The target was SirA, the sporulation inhibitor of replication protein from Halobacillus, possibly represented by a single domain.

Target sequence: MQFAVYAVKRDVTEKYYYKVDLLKRFFEECHNFSSSPIYMNQLDYITTHFSFYDWLKKIHGNHTDLKERLFDCEINYDILDGKNCCCLFQCDSLWQAERVLFQPLRMCDQTFFIIEESGEHYGWISPLISQRLLS

Starting nanobody, numbered sequentially along the chain: QVQLQESGGGLVQAGGSLRLSCKASGISLSFADTTWYRQAPGKERELVALITSRGDTTTVDSVKGRFTISRDNVQNTVYLEMNNLKPEDTAVYYCNAELKLLKLEYWGQGTQVTVSS

Predicted complex (target, then binder):
């Protein structure tokens, strides 16, 4: 299974939280028309910078068994030149994606949107921290 | 920036062997479907061999049993091993990598293979 993972701006997350299908279609259209500056500018408007490289270094230090979890997994975080807003992740199952990708992403103070290559799995990965209790 | 760099082309006599390399930077080829194409002068570009992101391989009938596609994930390189070369194999060989999920496609500049009789 292969996933695209996008770091999404907080105001976009708040405005479009329940419009999951619209956001999925928006990301798909951005890639369909990637040669157009208009669509790539729209991607910049929705997404934010997130260092997946630094994040991976942190979770390696926080999860002693991470090597075993990543054995059959791969991540590519340098796929859009000059943009650090997304990564690709590859694994064998949803269960593996949950352990290796989704659970560690929920430890960030950052909301992500994911799209699986078949189009059957997509949605938000939201922080586990109780920030919603303070808003 | 994503770049594909082909190498290993050259002049070889019929019956000889060559190994083409396509080295990628800026992406991991384990995420891509990677295809070798070739184009002879005055002809359309044709697919020769494909390796999917999962590692499944396909070769066209005209080169089946003579050409082998493979990937080295450590070197981030896709190879085309060409054996028992024939004059009709003379062409410019191009590497293509496709990230299907992002609908991104990359081409190398090509490497010349010339097979003399």
């Amino acid at each position: 299974m292969q996933f695209a993972v996008y770091a999404v701006k907080r105001d976009v997350t708040e405005k479009y939280y329940y419009k999951v299908d619209l956001l999925k279609r928006f990301f798909e259209e951005c890639h369909n028309f990637s040669s157009s500056p208009i669509y790539m500018n729209q991607l910049d408007y929705i997404t934010t910078h997130f260092s997946f490289y630094d994040w991976l270094k942190k979770i390696h230090g926080n999860h002693t068994d991470l090597k075993e979890r990543l054995f059959d997994c791969e991540i590519n975080y340098d796929i859009l030149d000059g943009k650090n807003c997304c990564c690709l992740f590859q694994c064998d199952s949803l269960w593996q994606a949950e352990r290796v990708l989704f659970q560690p992403l929920r430890m960030c103070d950052q909301t992500f949107f994911i799209i699986e290559e078949s189009g059957e799995h997509y949605g938000w990965i939201s922080p586990l921290i109780s920030q919603r209790l303070l808003s | 920036q994503v770049q594909l760099q082909e190498s290993g082309g050259g002049l070889v006599q019929a019956g000889g062997s060559l190994r083409l390399s396509c080295k990628a930077s800026g992406i991991s080829l384990s995420f891509a479907d990677t295809t070798w194409y070739r184009q002879a002068p005055g002809k359309e570009r044709e697919l020769v061999a494909l390796i999917t992101s999962r590692g499944d391989t396909t070769t066209v009938d005209s080169v089946k049993g003579r050409f082998t596609i493979s990937r080295d994930n450590v070197q981030n390189t896709v190879y085309l091993e060409m054996n028992n070369l024939k004059p009709e194999d003379t062409a410019v060989y191009y590497c293509n990598a496709e990230l299907k999920l992002l609908k991104l496609e990359y081409w190398g500049q090509g490497t010349q293979v010339t097979v003399s009789s």

All structures described here, and every gain, loss or lack of change in binding, were computed rather than measured.

The Lys103Ser mutant was predicted to associate with the target less readily than the starting nanobody, which served as the working design. Lys103, in CDR3, had packed against target Asn32 and hydrogen-bonded to it. The mutant could not be placed reliably on the target, but serine was probably too short to maintain these interactions.

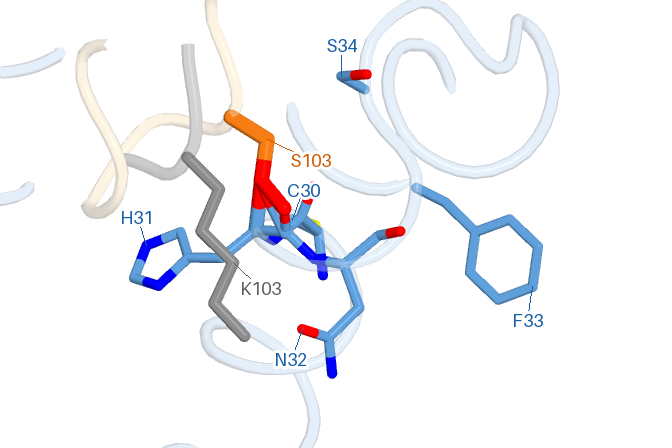
Lys103Ser near target His31, Asn32 and Ser34, with the old side chain in gray, the new one in orange and target residues in blue. Each close-up shows one of several predicted models, with close polar atoms joined by dashes; the text counts only contacts that most of the models share.

Carrying Leu101Asp, the binder was severely impaired in predicted binding. This CDR3 leucine had rested on target Gln2, Phe3, Ala4, Leu88 and Glu117. No dependable model of the complex emerged. Aspartate would remove a nonpolar surface and bring a negative charge close to target Glu117, both plausible penalties.

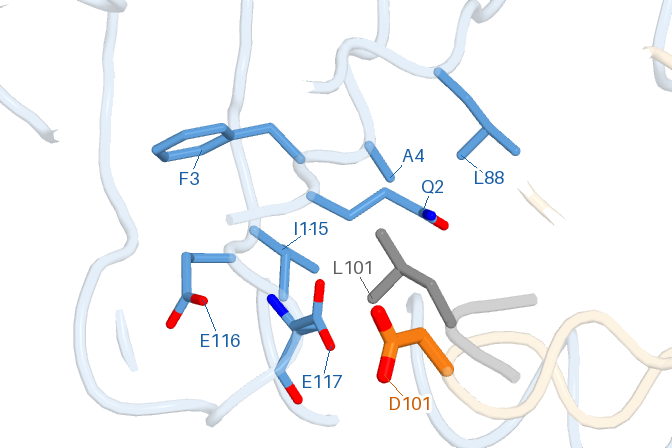
Leu101Asp laid onto the earlier design's pose, among target Gln2, Phe3, Ala4, Leu88 and Glu117.

Phe31Arg + Tyr106Leu reduced predicted binding. Phe31, in CDR1, had made a backbone hydrogen bond to target Gln2 and packed against target Gln2, Glu74, Ile75, Asn76, Leu88, Phe89 and Gln90, whereas Tyr106, in CDR3, only grazed target Ile79. The mutant's placement was uncertain. A charge at the well-packed position 31 was the likelier cause, although the two effects were not separated.

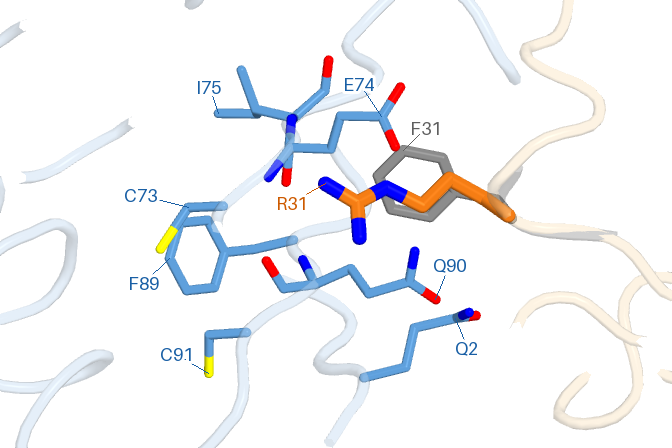
Phe31Arg overlaid on the earlier design's pose, near target Gln2, Glu74, Ile75, Phe89 and Gln90.

When Phe31Tyr + Tyr106His was introduced, the modelled complex was weaker, and its geometry could not be established. Tyrosine retained the ring that had lain against target Ile75, Leu88 and Phe89 but added a hydroxyl, which needs both room and a polar partner. Histidine may also have altered the marginal contact with target Ile79.

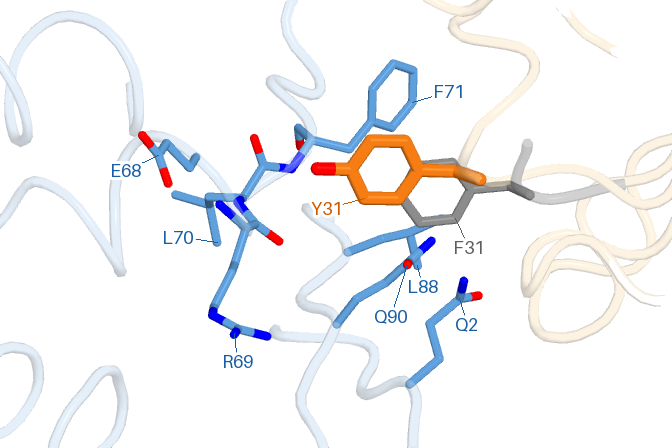
Phe31Tyr with target Gln2, Arg69, Phe71, Leu88 and Gln90.

Leu101Phe was a predicted regression from the working design and gave no trustworthy binding orientation. Because phenylalanine is also hydrophobic, this result and the earlier one with aspartate suggested that the site by target Phe3, Ala4 and Leu88 selected for shape as well as nonpolar character.

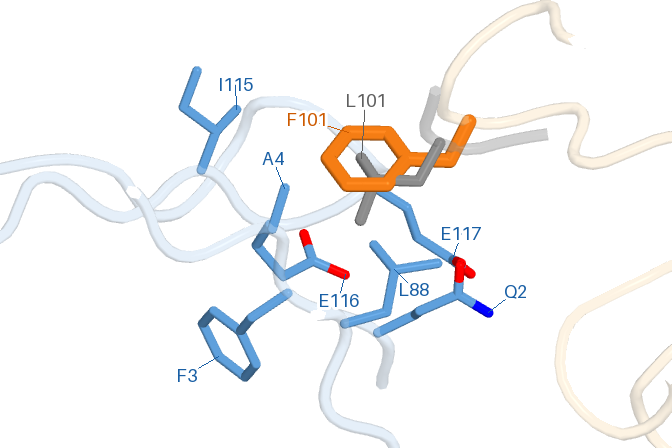
Leu101Phe beside target Phe3, Ala4, Leu88 and Glu117.

The Ser30Arg + Phe31Trp mutant was expected to bind less readily than the working design. Ser30, in CDR1, had hydrogen-bonded to target Glu74 and made a backbone hydrogen bond to target Gln90. The new contacts could not be assigned with confidence. Arginine can in principle pair with glutamate, but enlarging two adjacent interface residues may have crowded the loop.

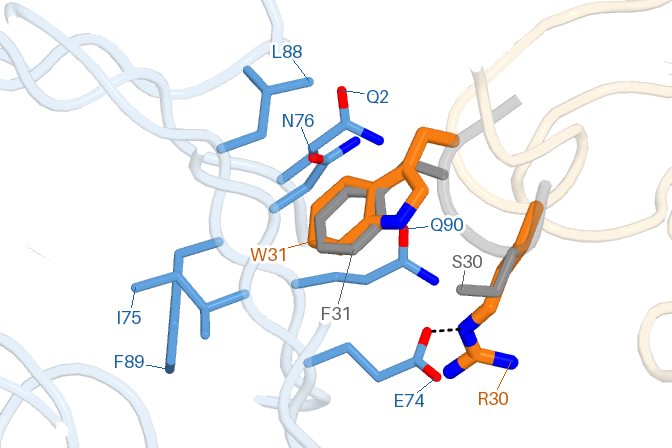
Ser30Arg + Phe31Trp near target Gln2, Glu74, Leu88 and Gln90.

With Phe31Leu + Leu99Ala, the binder was greatly impaired in computed binding, and no reliable arrangement was found. Phe31 and the CDR3 residue Leu99 had both packed against target Leu88. Shrinking them together may have left that hydrophobic side chain poorly covered, though neither mutation could be blamed individually.

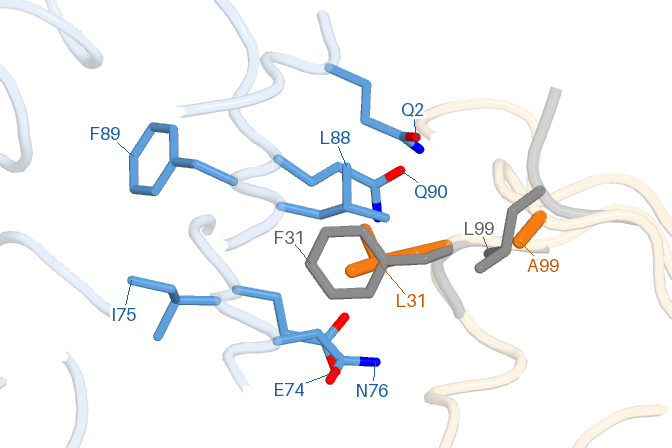
Phe31Leu + Leu99Ala superimposed on the earlier design's pose, around target Glu74, Ile75, Leu88 and Phe89.

Asp56Ala improved predicted binding, and this mutant became the working design. The mutation removed a negative charge from CDR2, but neither aspartate nor alanine made a persistent contact with the target, so the contacts did not explain the gain.

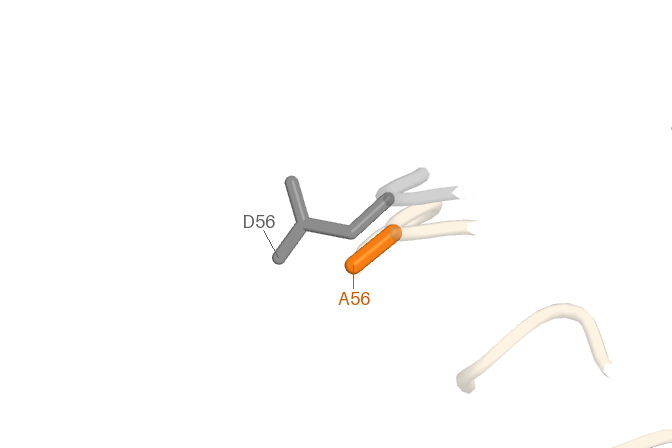
Asp56Ala, with no target residue close enough to be drawn.

On introduction of Ser53Trp + Arg54Lys, the predicted complex was tighter, and both CDR2 mutations were carried forward. Ser53 had only brushed target Gln2 and Gln90, whereas Trp53 packed against both, as well as target Met1 and Glu117. Arg54 had skimmed target Met1, and Lys54 had no lasting contact. The broad indole ring, able to lie against methionine and the aliphatic portions of polar side chains, offered a plausible explanation, although this pair alone could not assign the credit.

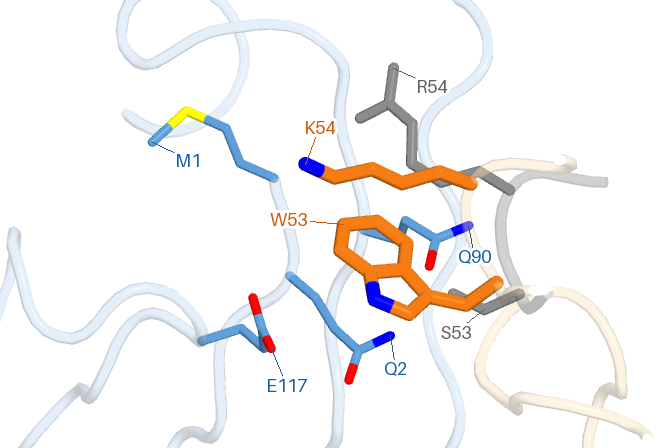
Ser53Trp + Arg54Lys with target Met1, Gln2, Gln90 and Glu117.

Ala32Leu + Tyr106Trp was a computed improvement on the working design, and both mutations were retained. Binder position 32, in CDR1, had no stable target contact before or after. Trp106 packed against target Ile79, which tyrosine had scarcely reached, and binder Gly26 gained a backbone hydrogen bond to target Asn76. The larger ring may have covered the isoleucine better, but an indirect effect of Leu32 on the loop remained possible.

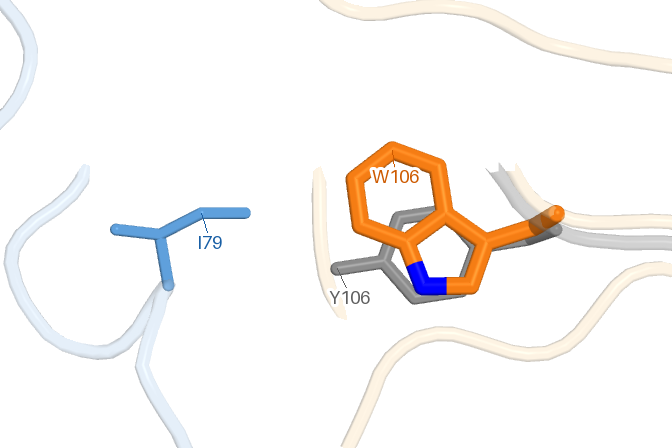
Tyr106Trp beside target Ile79.

The Ile27Val + Phe31Glu mutant was predicted to associate far less readily than the working design. Ile27, in CDR1, had made only glancing contact with target Asn76, Ile79 and Leu88. No well-defined complex was obtained. Valine was a conservative change, so the more probable source of the loss was glutamate, which would place a carboxylate beside target Glu74 and nonpolar Leu88.

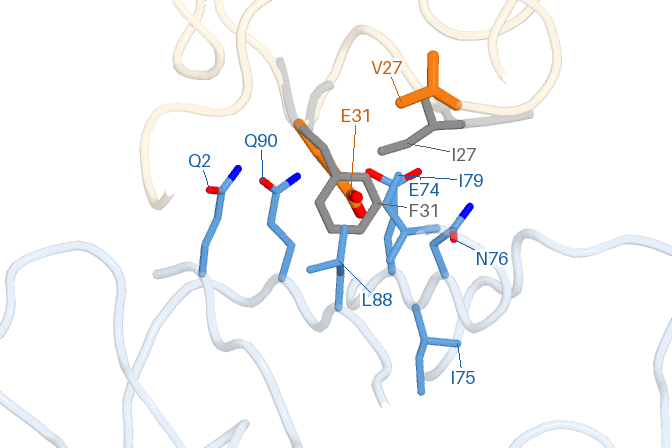
Ile27Val + Phe31Glu laid onto the earlier design's pose, near target Glu74, Asn76, Ile79 and Leu88.

Carrying Phe31Tyr as its only new mutation, the binder was strongly impaired in predicted binding. Tyr31 kept the backbone hydrogen bond to target Gln2 and the packing on target Leu88, Phe89 and Gln90. However, it left target Glu74, Ile75 and Asn76, packed against target Gln2 and Phe71, and hydrogen-bonded to the backbone of target Arg69. The bonds from binder Gly26 to target Asn76 and from binder Ser30 to target Glu74 were lost. Accommodating the hydroxyl apparently shifted CDR1, at a cost that the new hydrogen bond did not repay.

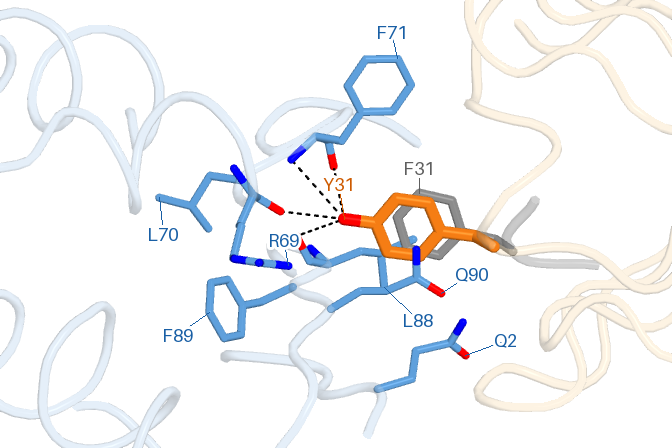
Phe31Tyr among target Gln2, Arg69, Phe71, Leu88 and Gln90.

Leu99Met + Leu104Ile sharply reduced modelled binding. In the working design, Leu99 packed against target Ile79 and Leu88, whereas Met99 kept only the latter. Position 104, also in CDR3, packed against target Ser34 as either leucine or isoleucine. The lost contact with Ile79 may have contributed, as may isoleucine's branching near the backbone, but such modest contact changes did not fully account for the large effect.

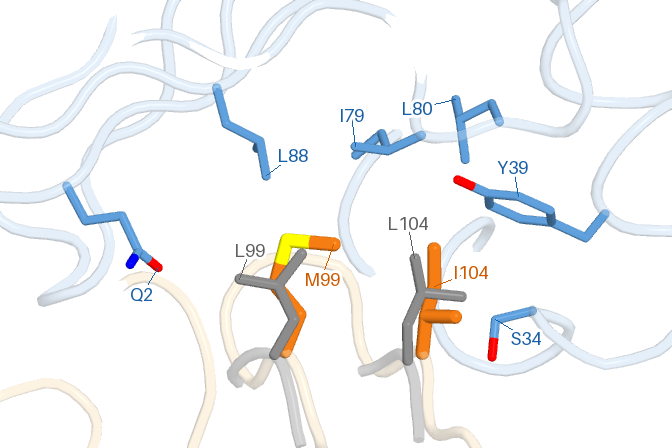
Leu99Met + Leu104Ile near target Ser34, Ile79 and Leu88.

When Phe31Met was introduced, the computed complex was tighter, and the mutation entered the working design. Met31 preserved the backbone hydrogen bond to target Gln2 and the packing on target Glu74, Leu88 and Gln90. It gave up target Ile75, Asn76 and Phe89, and binder Leu102 ceased to pack on target Leu88. The gain therefore did not come from more extensive contact. A flexible, unbranched, nonpolar chain may have fitted with less strain, and an aromatic ring was evidently dispensable.

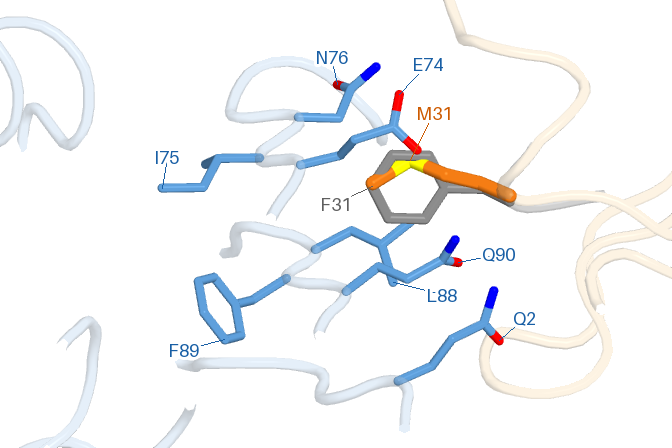
Phe31Met with target Gln2, Glu74, Leu88 and Gln90.

Leu102Ala was a large predicted regression from the working design. This CDR3 leucine had packed against target His31 and Ile79, and without it the binder's position on the target was uncertain. A methyl group was presumably too small to span those two residues.

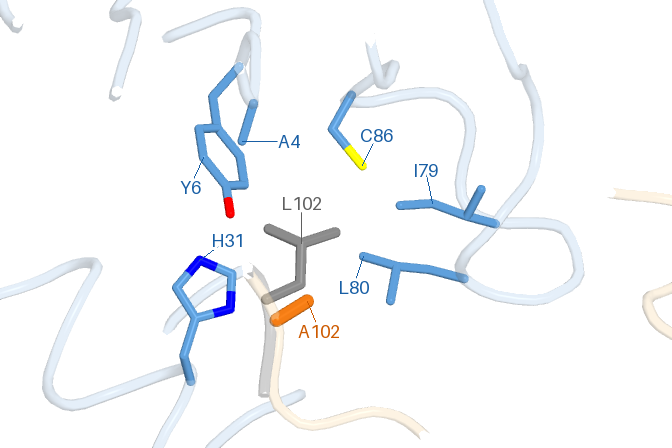
Leu102Ala near target Tyr6, His31, Ile79 and Leu80.

The Leu101Val + Leu104Gln mutant was expected to associate much less readily than the working design. Val101 retained target Ala4 and Glu117 but no longer packed on target Gln2 and Phe3. Leu104 had by then come to rest on target Ile79, whereas Gln104 only lightly touched target His31, Ile79 and Leu80. New packing of binder Lys100 on target Glu117 and of binder Leu102 on target Leu88 did not compensate. The shorter chain at 101 and the polar amide at 104 could each have weakened hydrophobic contact.

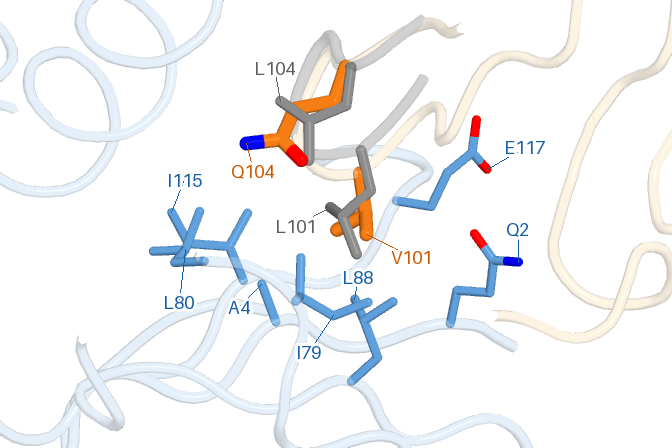
Leu101Val + Leu104Gln with target Gln2, Ala4, Ile79, Leu80 and Glu117.

With Leu102Phe, the binder was essentially unchanged in predicted binding, and leucine was kept. Phe102 maintained the packing on target His31 and Ile79 and extended it to target Ala4, Leu80 and Leu88. Set beside the alanine result, this suggested that the site needed a substantial hydrophobic side chain but offered no net reward for bulk beyond leucine.

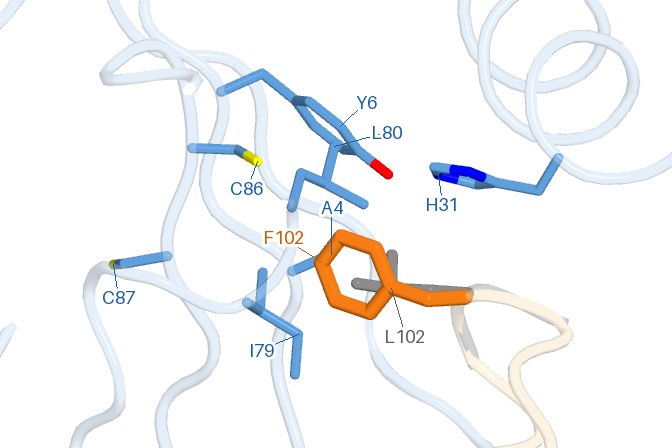
Leu102Phe among target Ala4, His31, Ile79 and Leu80.

Trp53Ser greatly reduced predicted binding. Tryptophan had packed against target Met1, Gln2 and Gln90, whereas the restored serine made only a faint contact with Gln2. Elsewhere, binder Met31 gained packing on target Asn76, and binder Leu101 and Leu102 formed backbone hydrogen bonds to target His31 and Ser34, respectively, while binder Lys103 lost its packing on target Asn32. Because Lys54 stayed in place, this reversion isolated position 53 and supported a major role for the indole.

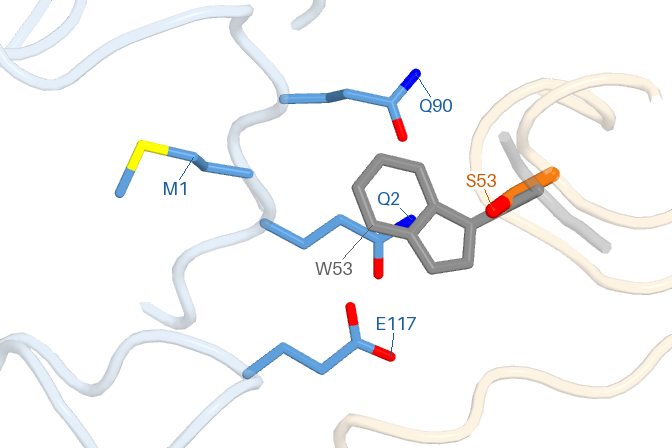
Trp53Ser near target Met1, Gln2, Gln90 and Glu117.

The best design overall carried Phe31Met + Ala32Leu + Ser53Trp + Arg54Lys + Asp56Ala + Tyr106Trp. It was predicted to bind far better than the starting nanobody, and its interface was modelled with confidence.

Final sequence: QVQLQESGGGLVQAGGSLRLSCKASGISLSMLDTTWYRQAPGKERELVALITWKGATTTVDSVKGRFTISRDNVQNTVYLEMNNLKPEDTAVYYCNAELKLLKLEWWGQGTQVTVSS

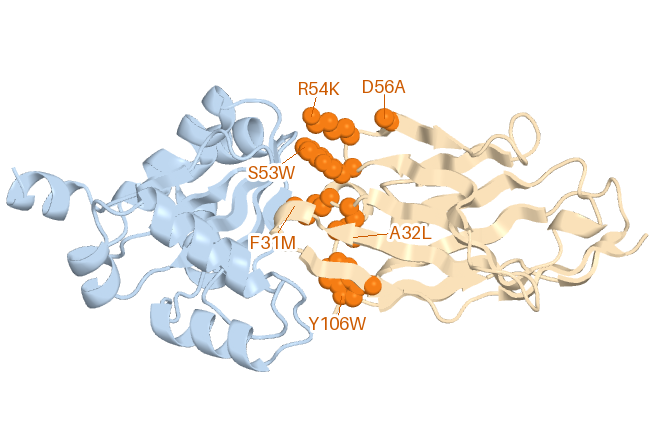
The whole final complex, with the target in pale blue, the binder in pale orange and side chains that differ from the start as orange spheres.

Overall, the predictions favored a binder that covered the target's strand residues with well-fitted hydrophobic side chains from all three CDRs. In CDR1, position 31 needed a nonpolar residue against target Glu74, Leu88 and Gln90, with methionine preferred to phenylalanine. Binder Ser28 and Ser30 hydrogen-bonded to target Glu74, and backbone hydrogen bonds linked binder Gly26, Ser30 and Met31 to target Asn76, Gln90 and Gln2, respectively. In CDR2, a large aromatic residue was favored at 53, over target Met1, Gln2 and Gln90.

In CDR3, the predictions favored leucine at 101, against target Gln2, Phe3, Ala4 and Glu117, and leucine or phenylalanine at 102, against target His31 and Ile79. Lysine was preferred at 103 to reach target Asn32. Leucines at 99 and 104 completed the packing on target Ile79, although both were varied only in paired mutations. Leu32, Lys54, Ala56 and Trp106 arrived with predicted gains but were not among the binder's main final contacts.

The predictions argued against tyrosine at 31, aspartate or phenylalanine at 101, and small side chains at 53, 102 or 103. Charged residues, tryptophan and leucine at 31, and valine at 101, were disfavored less certainly, since each was accompanied by a second mutation.